Designing a nanobody against the E. coli arsenical resistance operon repressor

The target is the arsenical resistance operon repressor of Escherichia coli. The site combines helices, strands and loops, offering nonpolar surface, charged side chains and exposed backbone.

Target sequence: MLQLTPLQLFKNLSDETRLGIVLLLREMGELCVCDLCMALDQSQPKISRHLAMLRESGILLDRKQGKWVHYRLSPHIPSWAAQIIEQAWLSQQDDVQVIARKLASVNCSGSSKAVCI

Starting nanobody: EVQLVESGGGLVQPGGSLRLSCAASGFLGFIHTVGWFRQAPGQEREFVALIMIASGAADYSDSARGRFTISRDNAKNTVYLQMNSLKPEDTGVYFCAATNLPGVRSAELYDYWGQGTQVTVSS

Here is the predicted structure of the unmutated complex.
């Protein structure tokens, strides 16, 4: 098992940007950097740095699809950590779904070179 | 920790029907898509059908379209594949699989797999 401890999980989730990334990925399954930049209204360098932290802690997996890297919650995170994320998502579900509907209306699920470059 | 158990396979004559079940247990909160795949001896697993758990939206391979129906009962954590008008070429081991990726058809993108259930359509 990778070294995801409760302390590491809570440290990662105690940042507003990283929590937002995790909850949006729980809601939508998979997103690229440009989706997250739009959803969280943050710069690409900031989003990329937070994605790297989440990936290195074992919370996210990435894959390259075409020119863009896509991220998802890792299926390998421990069940206790997955359940904590689920409860956090339930507590914020309305706010997360508002953001998800905005992303779906923009239809940026593959990649958008105009925003994600 | 996610476990998928298929059932409902068997021997059937051409033109017959079978209903496969995929019972899921464990923590399922991240599962967005459940799919059915089949594998004939000496061949790779091929996509048959998928369902998106939250919406119920389904997608089918060309060979399944019009004959097979995927459905879900979220209260029982079970996905079904109703197979009608079965043909000898439908013979194989049918696998249930799950992923947190929405609506994907490629087997390599599925993270959890059942052990499979044999379907045999004798000519």
């Amino acid at each position: 098992m990778l070294q995801l401890t409760p302390l590491q999980l809570f440290k990662n989730l105690s940042d507003e940007t990283r929590l937002g990334i995790v909850l949006l990925l729980r809601e939508m399954g998979e997103l690229c950097v440009c989706d997250l930049c739009m959803a969280l209204d943050q710069s690409q360098p900031k989003i990329s740095r937070h994605l790297a932290m989440l990936r290195e802690s074992g919370i996210l997996l990435d894959r390259k699809q075409g020119k863009w890297v896509h991220y998802r919650l890792s299926p390998h995170i421990p069940s206790w950590a997955a359940q904590i994320i689920e409860q956090a998502w339930l507590s914020q579900q309305d706010d997360v779904q508002v953001i998800a509907r905005k992303l779906a209306s923009v239809n940026c699920s593959g990649s958008s070179k105009a925003v994600c470059i | 920790e996610v476990q998928l158990v298929e059932s409902g396979g068997g021997l059937v004559q051409p033109g017959g029907s079978l209903r496969l079940s995929c019972a899921a247990s464990g923590f399922l909160g991240f599962i967005h898509t459940v799919g059915w795949f089949r594998q004939a001896p000496g061949q790779e697993r091929e996509f048959v059908a998928l369902i998106m758990i939250a919406s119920g939206a389904a997608d089918y391979s060309d060979s399944a379209r019009g004959r097979f129906t995927i459905s879900r009962d979220n209260a029982k954590n079970t996905v079904y594949l109703q197979m009608n008008s079965l043909k000898p070429e439908d013979t194989g081991v049918y696998f249930c699989a799950a992923t947190n990726l929405p609506g994907v058809r490629s087997a390599e993108l599925y993270d959890y797999w059942g052990q499979g259930t044999q379907v045999t359509v004798s000519s």

All structures and changes in binding described here come from computation, not experiment. Residues are numbered sequentially along each chain, not by an antibody scheme.

At the start, the nanobody's CDR1 loop lies against target residues 26 to 29 and the helix around A82, while CDR3 gathers around target R72 and P75. Each variant mutates the current lead, the best nanobody so far.

What does P102K do in CDR3?

Prediction: It is expected to help. Proline rests against target G29, whereas lysine reaches target M28 and hydrogen bonds to the E27 backbone. That reach may outweigh binder H32's lost contacts with target E27 and G29. This variant becomes the current lead.

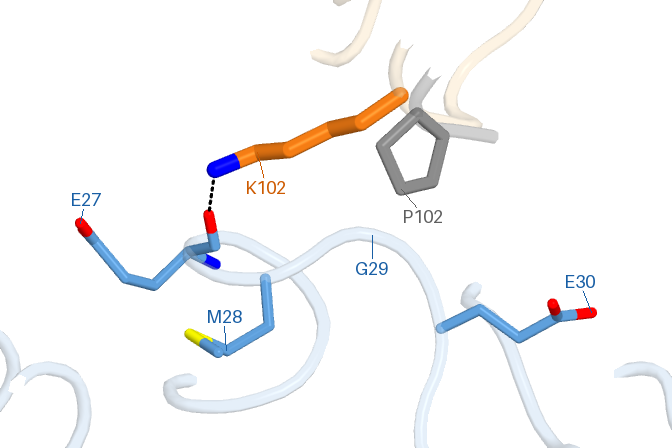
P102K beside target E27, M28 and G29, with the old side chain gray, the new one orange and target residues blue. Here and below, any dashes link polar atoms that lie close in one sampled model; the text goes by what most predictions agree on, which may be fewer bonds.

What about F27R in CDR1 with L109Q in CDR3?

Prediction: The effect is strongly negative. Binder F27 covers target A82, Q83 and E86. Arginine leaves that helical patch for S79 and the backbone of P75 and I77. Meanwhile, glutamine only grazes target R63, where leucine sat snugly. Either loss of nonpolar contact could matter.

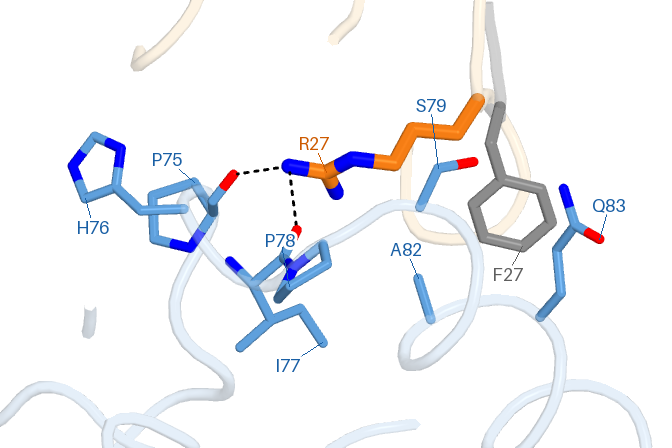
F27R near target P75, I77, S79 and A82.

How do F27Q and F30H fare in CDR1?

Prediction: They are expected to hurt badly. The two phenylalanines share the target helix around A82, with F30 also touching R26, L73, I77 and I85. The variant has no reliable binding position, perhaps because polar replacements suit this largely nonpolar patch poorly.

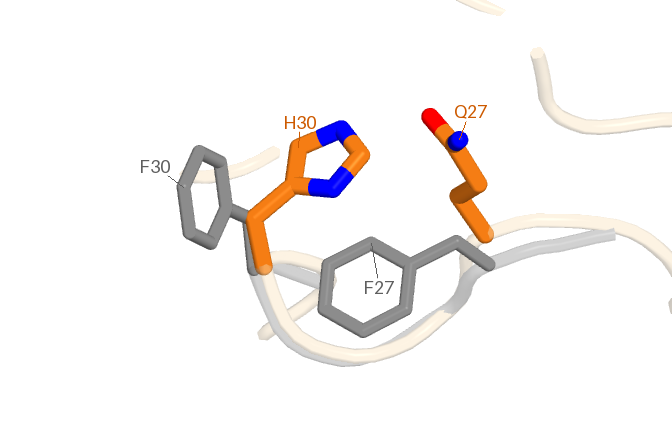
F27Q and F30H, with the old binder overlaid on the new pose.

What happens with F27S in CDR1 plus Y112F in CDR3?

Prediction: The effect is negative. Serine exchanges the ring's broad helix contact for a hydrogen bond to target S79, which binder E1 also gains. Phenylalanine at 112 touches target P75 and H76 but lacks tyrosine's hydroxyl, and the bond to the P75 backbone disappears. The new contacts apparently fail to compensate.

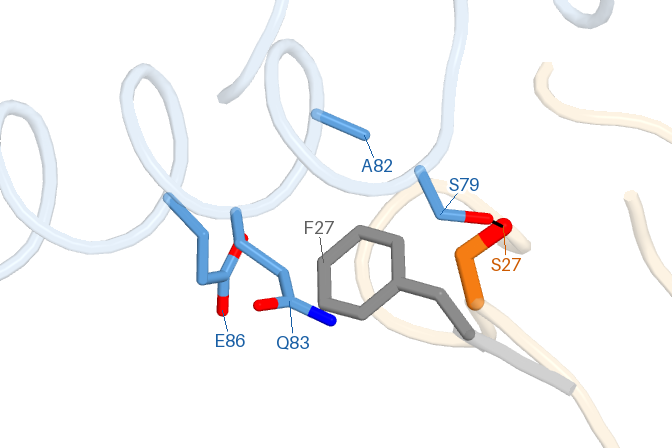
F27S beside target S79, A82, Q83 and E86.

What if G29R in CDR1 accompanies N100F in CDR3?

Prediction: The pair is expected to hurt greatly. Binder G29 hydrogen bonds through its backbone to target R26, while N100 bonds to target R72 and the L73 backbone. Bulky replacements may crowd both spots, but the new pose is too uncertain to tell.

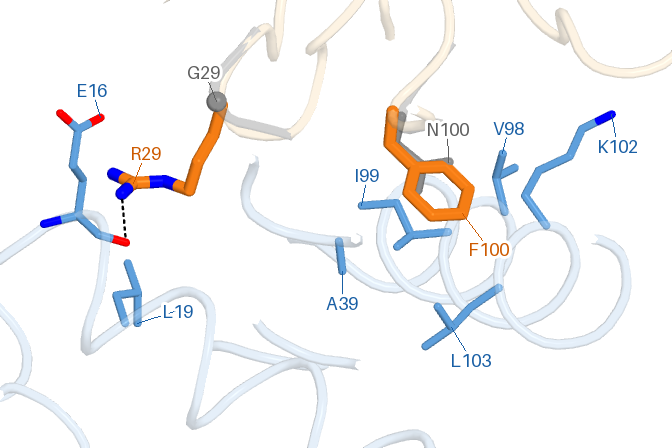
G29R and N100F, with the old binder overlaid on the new pose near target E16, L19 and V98.

What does H32K do in CDR1?

Prediction: It is expected to hurt sharply. Lysine keeps histidine's bond to the target R26 backbone and adds contacts with E27, M28 and G29, but brings a positive charge close to R26. Binder K102 also swaps its bond to target E27 for one to A114. Charge repulsion may outweigh the gains.

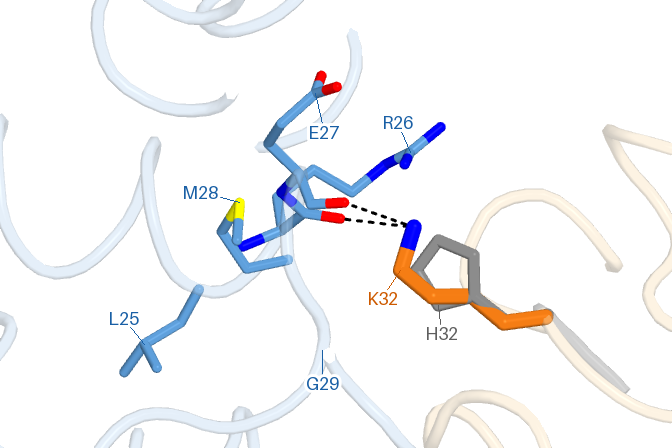
H32K beside target R26, E27, M28 and G29.

How does L101W affect CDR3?

Prediction: Its effect is strongly negative. Leucine fits against target E30 and R72, and with tryptophan no dependable pose emerges. The large, rigid ring may not fit that space.

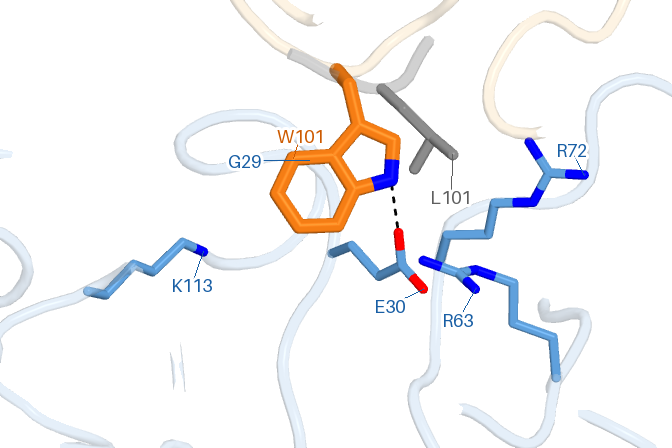
L101W near target E30, R63 and R72.

And D111V, further along CDR3?

Prediction: This is expected to hurt substantially. Valine keeps the contact with target P75 but cannot replace aspartate's salt bridge to R72. Since the mutation comes alone, it suggests that this charge pair matters.

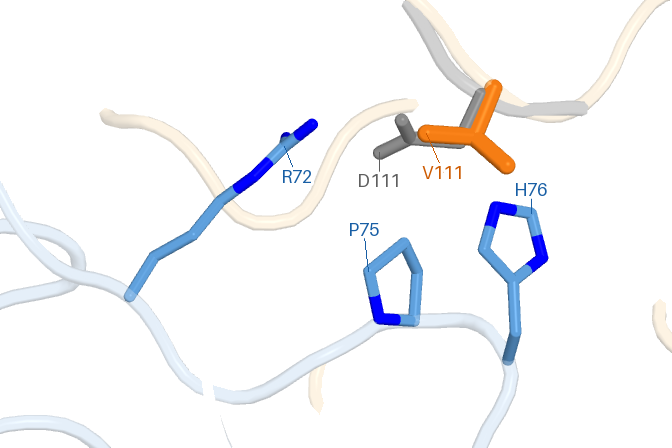
D111V beside target R72, P75 and H76.

What comes of L28I in CDR1 with L101I in CDR3?

Prediction: The effect is slightly positive. Neither side chain at binder position 28 makes lasting contact with the target, and isoleucine at 101 meets target E30 and R72 just as leucine does. The contacts do not explain the gain. Both mutations join the current lead.

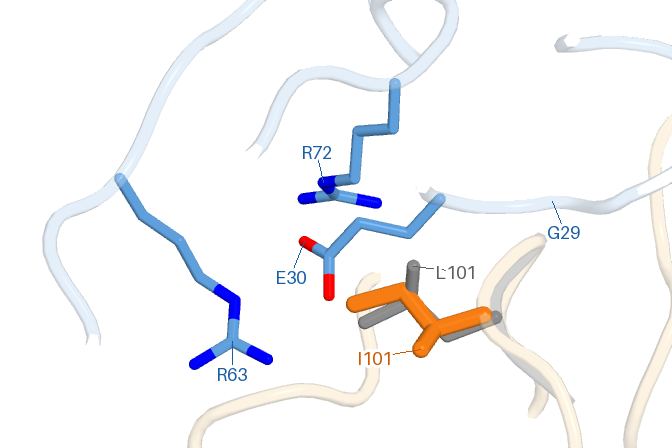
L101I beside target E30, R63 and R72.

How about F30Y together with N100V?

Prediction: They are expected to hurt severely, and the binder cannot be placed reliably. Tyrosine adds a hydroxyl to a ring that sits among target L73, A82 and I85. Valine lacks the amide that suits asparagine to bonding with target R72 and the L73 backbone. Either change could be responsible.

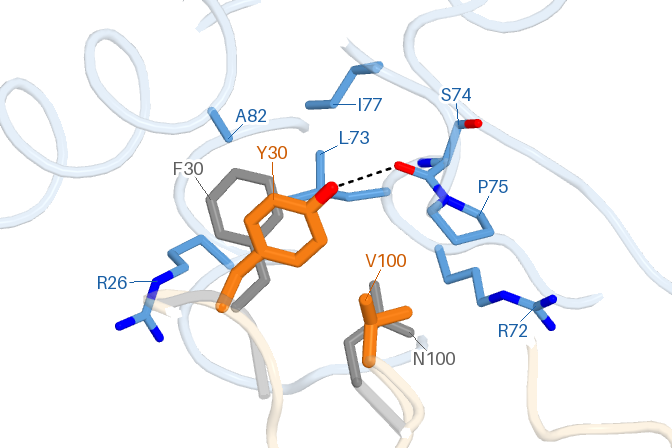
F30Y and N100V near target R26, R72, L73 and A82.

What if A54K in CDR2 joins K102P and G103D in CDR3?

Prediction: The combination is expected to help. Alanine at 54 has no lasting target contact, whereas lysine forms a salt bridge with target E27. The restored proline leaves target E27 and M28 for G29, and position 103 still has no regular partner. Binder H32 trades its bond to the target R26 backbone for one to E27 and settles against M28 and G29. The salt bridge is a plausible contributor, though its effect is not isolated. This variant becomes the current lead.

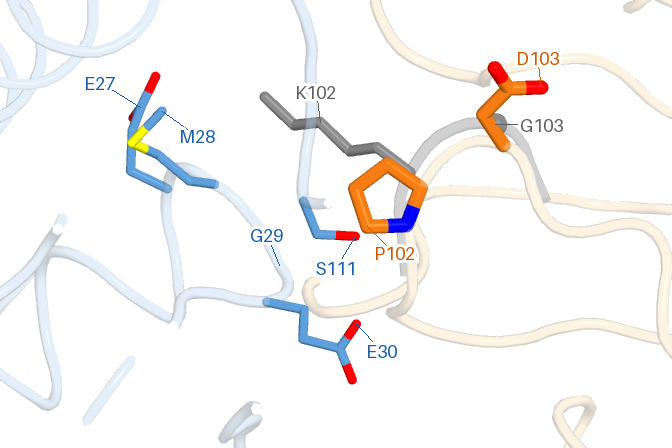
K102P and G103D near target E27, M28, G29 and E30.

What happens with K54A, I101L and D103G?

Prediction: The effect is strongly negative. These reversions leave only L28I distinguishing the variant from the start. The salt bridge to target E27 disappears, as do binder H32's bond to the E27 backbone and its close fit against M28 and G29. Position 101 keeps its partners and 103 still has none. The losses around target E27 may explain much of the drop.

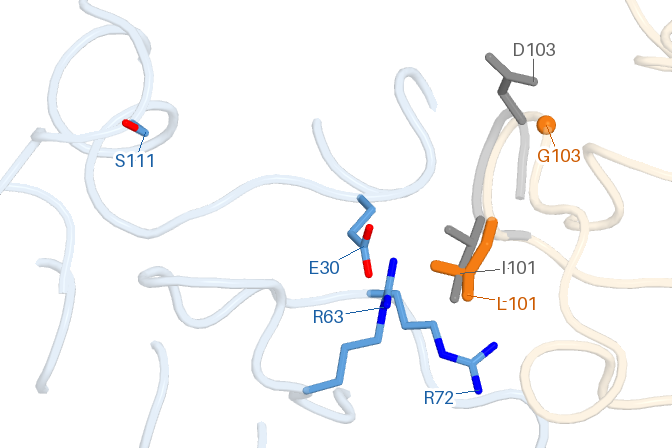
I101L and D103G near target E30, R63 and R72.

What does I101L do alone?

Prediction: It is expected to hurt. Both side chains touch target E30 and R72, but with leucine, binder N100, P102 and L109 lose close contact with target R72, G29 and R63, respectively. Isoleucine branches nearer the backbone and may hold CDR3 in a better shape, which would also fit the earlier slight gain.

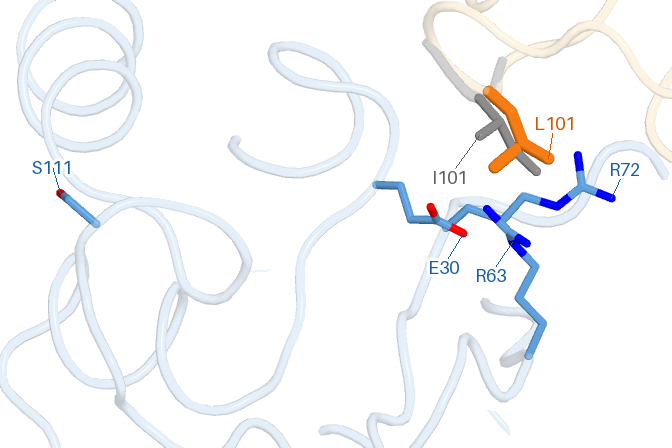
I101L beside target E30, R63 and R72.

How do F27S and H32S fare together?

Prediction: The effect is strongly negative. Binder F27 covers the target helix, and H32 holds target residues 27 to 29, but the serines only brush S79 and R26. The pose shifts, binder G29 loses its bond to target R26, and F30 slides toward target P75 and I77. Binder K54 ends up near the similarly charged target R26. Two small side chains may be too little to seat CDR1.

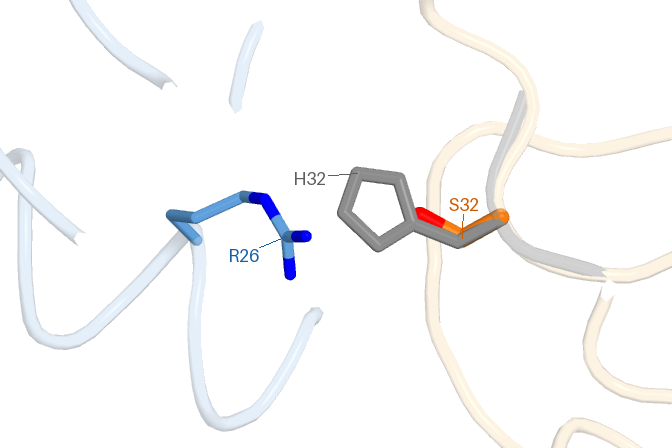
H32S near target R26, with the old binder overlaid on the new pose.

What about G29Q, H32W and P102L?

Prediction: These are expected to hurt greatly. Glutamine touches target E86 but loses glycine's backbone bond to R26. Tryptophan spreads across target residues 25 to 29 without histidine's hydrogen bonds, and leucine gives up proline's contact with target G29 to skim M28. Extra bulk seems a poor substitute for specific bonds.

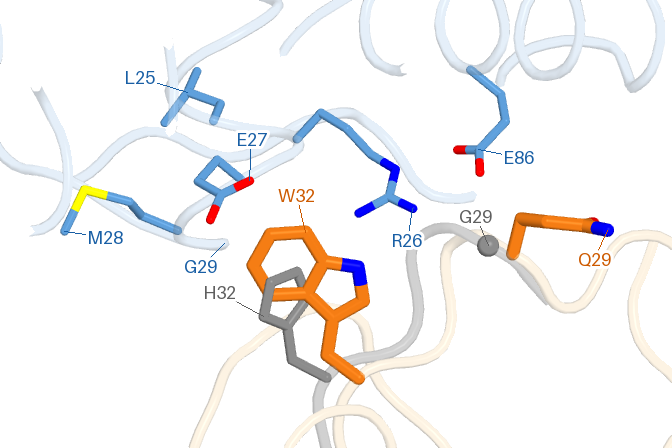
H32W and G29Q near target R26, E27, M28 and E86.

What does H32N do?

Prediction: The effect is roughly neutral. Asparagine loses histidine's bonds to the target E27 and G29 backbone and only grazes M28 and G29. Binder K54 picks up a bond to the E27 backbone, which may compensate, although it also approaches target R26. The current lead keeps histidine.

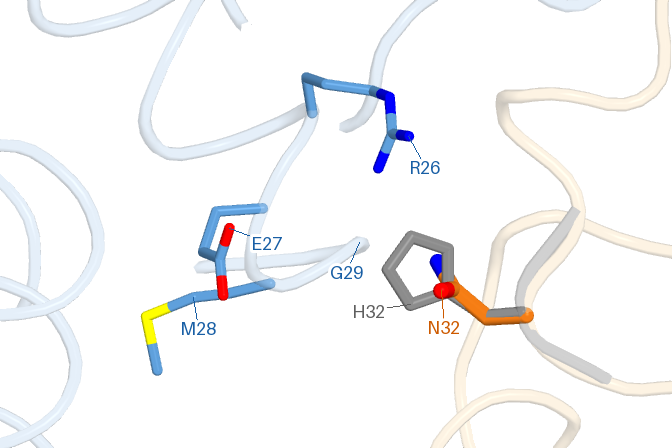
H32N beside target R26, E27, M28 and G29.

And H32M paired with D111L?

Prediction: The pair is expected to hurt badly, with no trustworthy pose. These nonpolar side chains cannot reproduce histidine's bonds to the target backbone or aspartate's salt bridge to target R72. The result agrees with D111V, though methionine's share is unknown.

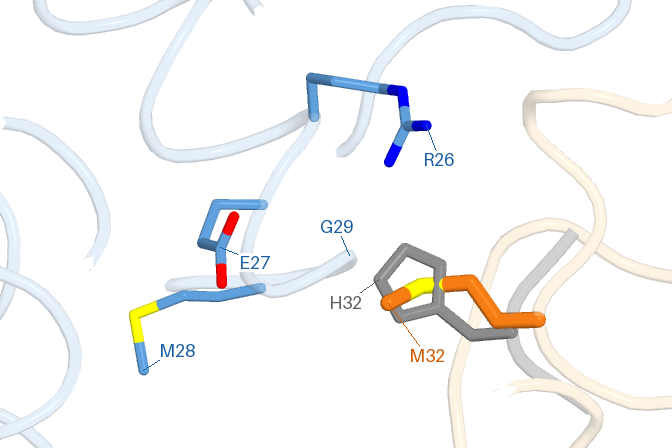
H32M near target R26, E27, M28 and G29.

How does F27R fare by itself?

Prediction: Its effect is strongly negative. Arginine still touches target A82 and bonds to the P75 backbone, but gives up Q83 and E86. Binder Y112 also loses its hold on target P75. Arginine may both cover the helix poorly and compete with that tyrosine.

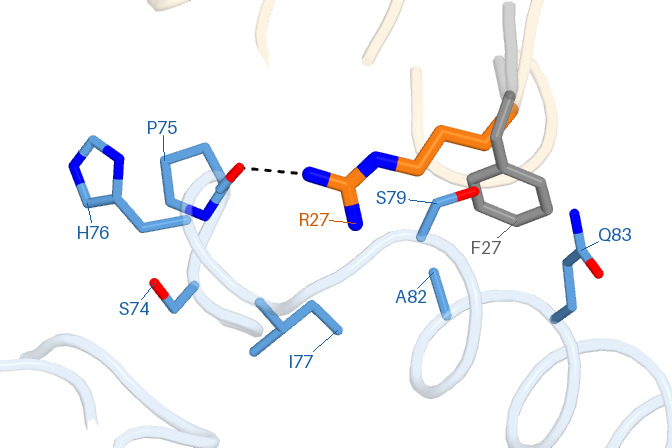
F27R near target P75, S79, A82 and Q83.

What happens with F30I and N100M?

Prediction: They are expected to hurt substantially, and the binding position becomes uncertain. Isoleucine is nonpolar but lacks the flat ring that spans target R26, L73, A82 and I85. Methionine has no amide to offer target R72 and L73. The two effects cannot be separated.

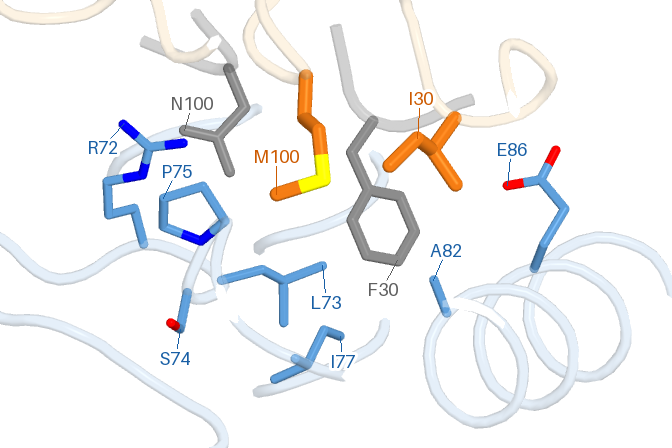
F30I and N100M near target R72, L73, I77 and A82.

The best design overall is the variant made with A54K, K102P and G103D. It differs from the start by L28I, A54K, L101I and G103D, has a confidently modelled interface, and is predicted to be far better than the starting nanobody.

Final nanobody: EVQLVESGGGLVQPGGSLRLSCAASGFIGFIHTVGWFRQAPGQEREFVALIMIKSGAADYSDSARGRFTISRDNAKNTVYLQMNSLKPEDTGVYFCAATNIPDVRSAELYDYWGQGTQVTVSS

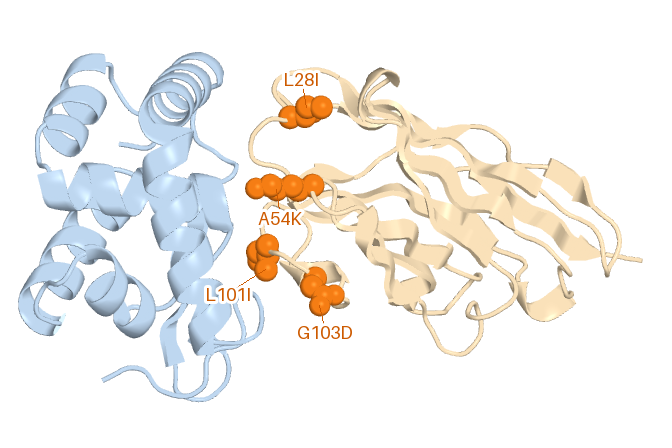
The final complex, with the target pale blue, the binder pale orange and side chains that differ from the start as orange spheres.

For this target, the predictions favor phenylalanines at binder positions 27 and 30 against the helix around target A82, with glycine at binder position 29. In CDR3, they favor an acidic side chain at 111 to pair with target R72, and isoleucine over leucine at 101. Binder N100 and Y112 supply hydrogen bonds to the target backbone, L109 rests against target R63, and K54 offers a positive charge to target E27. The evidence is most direct for F27, I101 and D111, since the others change only in combination.

Binder position 32 accepts histidine or asparagine, both neutral and polar, but lysine fares poorly there beside target R26. The predictions also argue against polar replacements for the phenylalanines, tryptophan at 101, and trading the hydrogen bonds or salt bridge around target R72 for nonpolar side chains.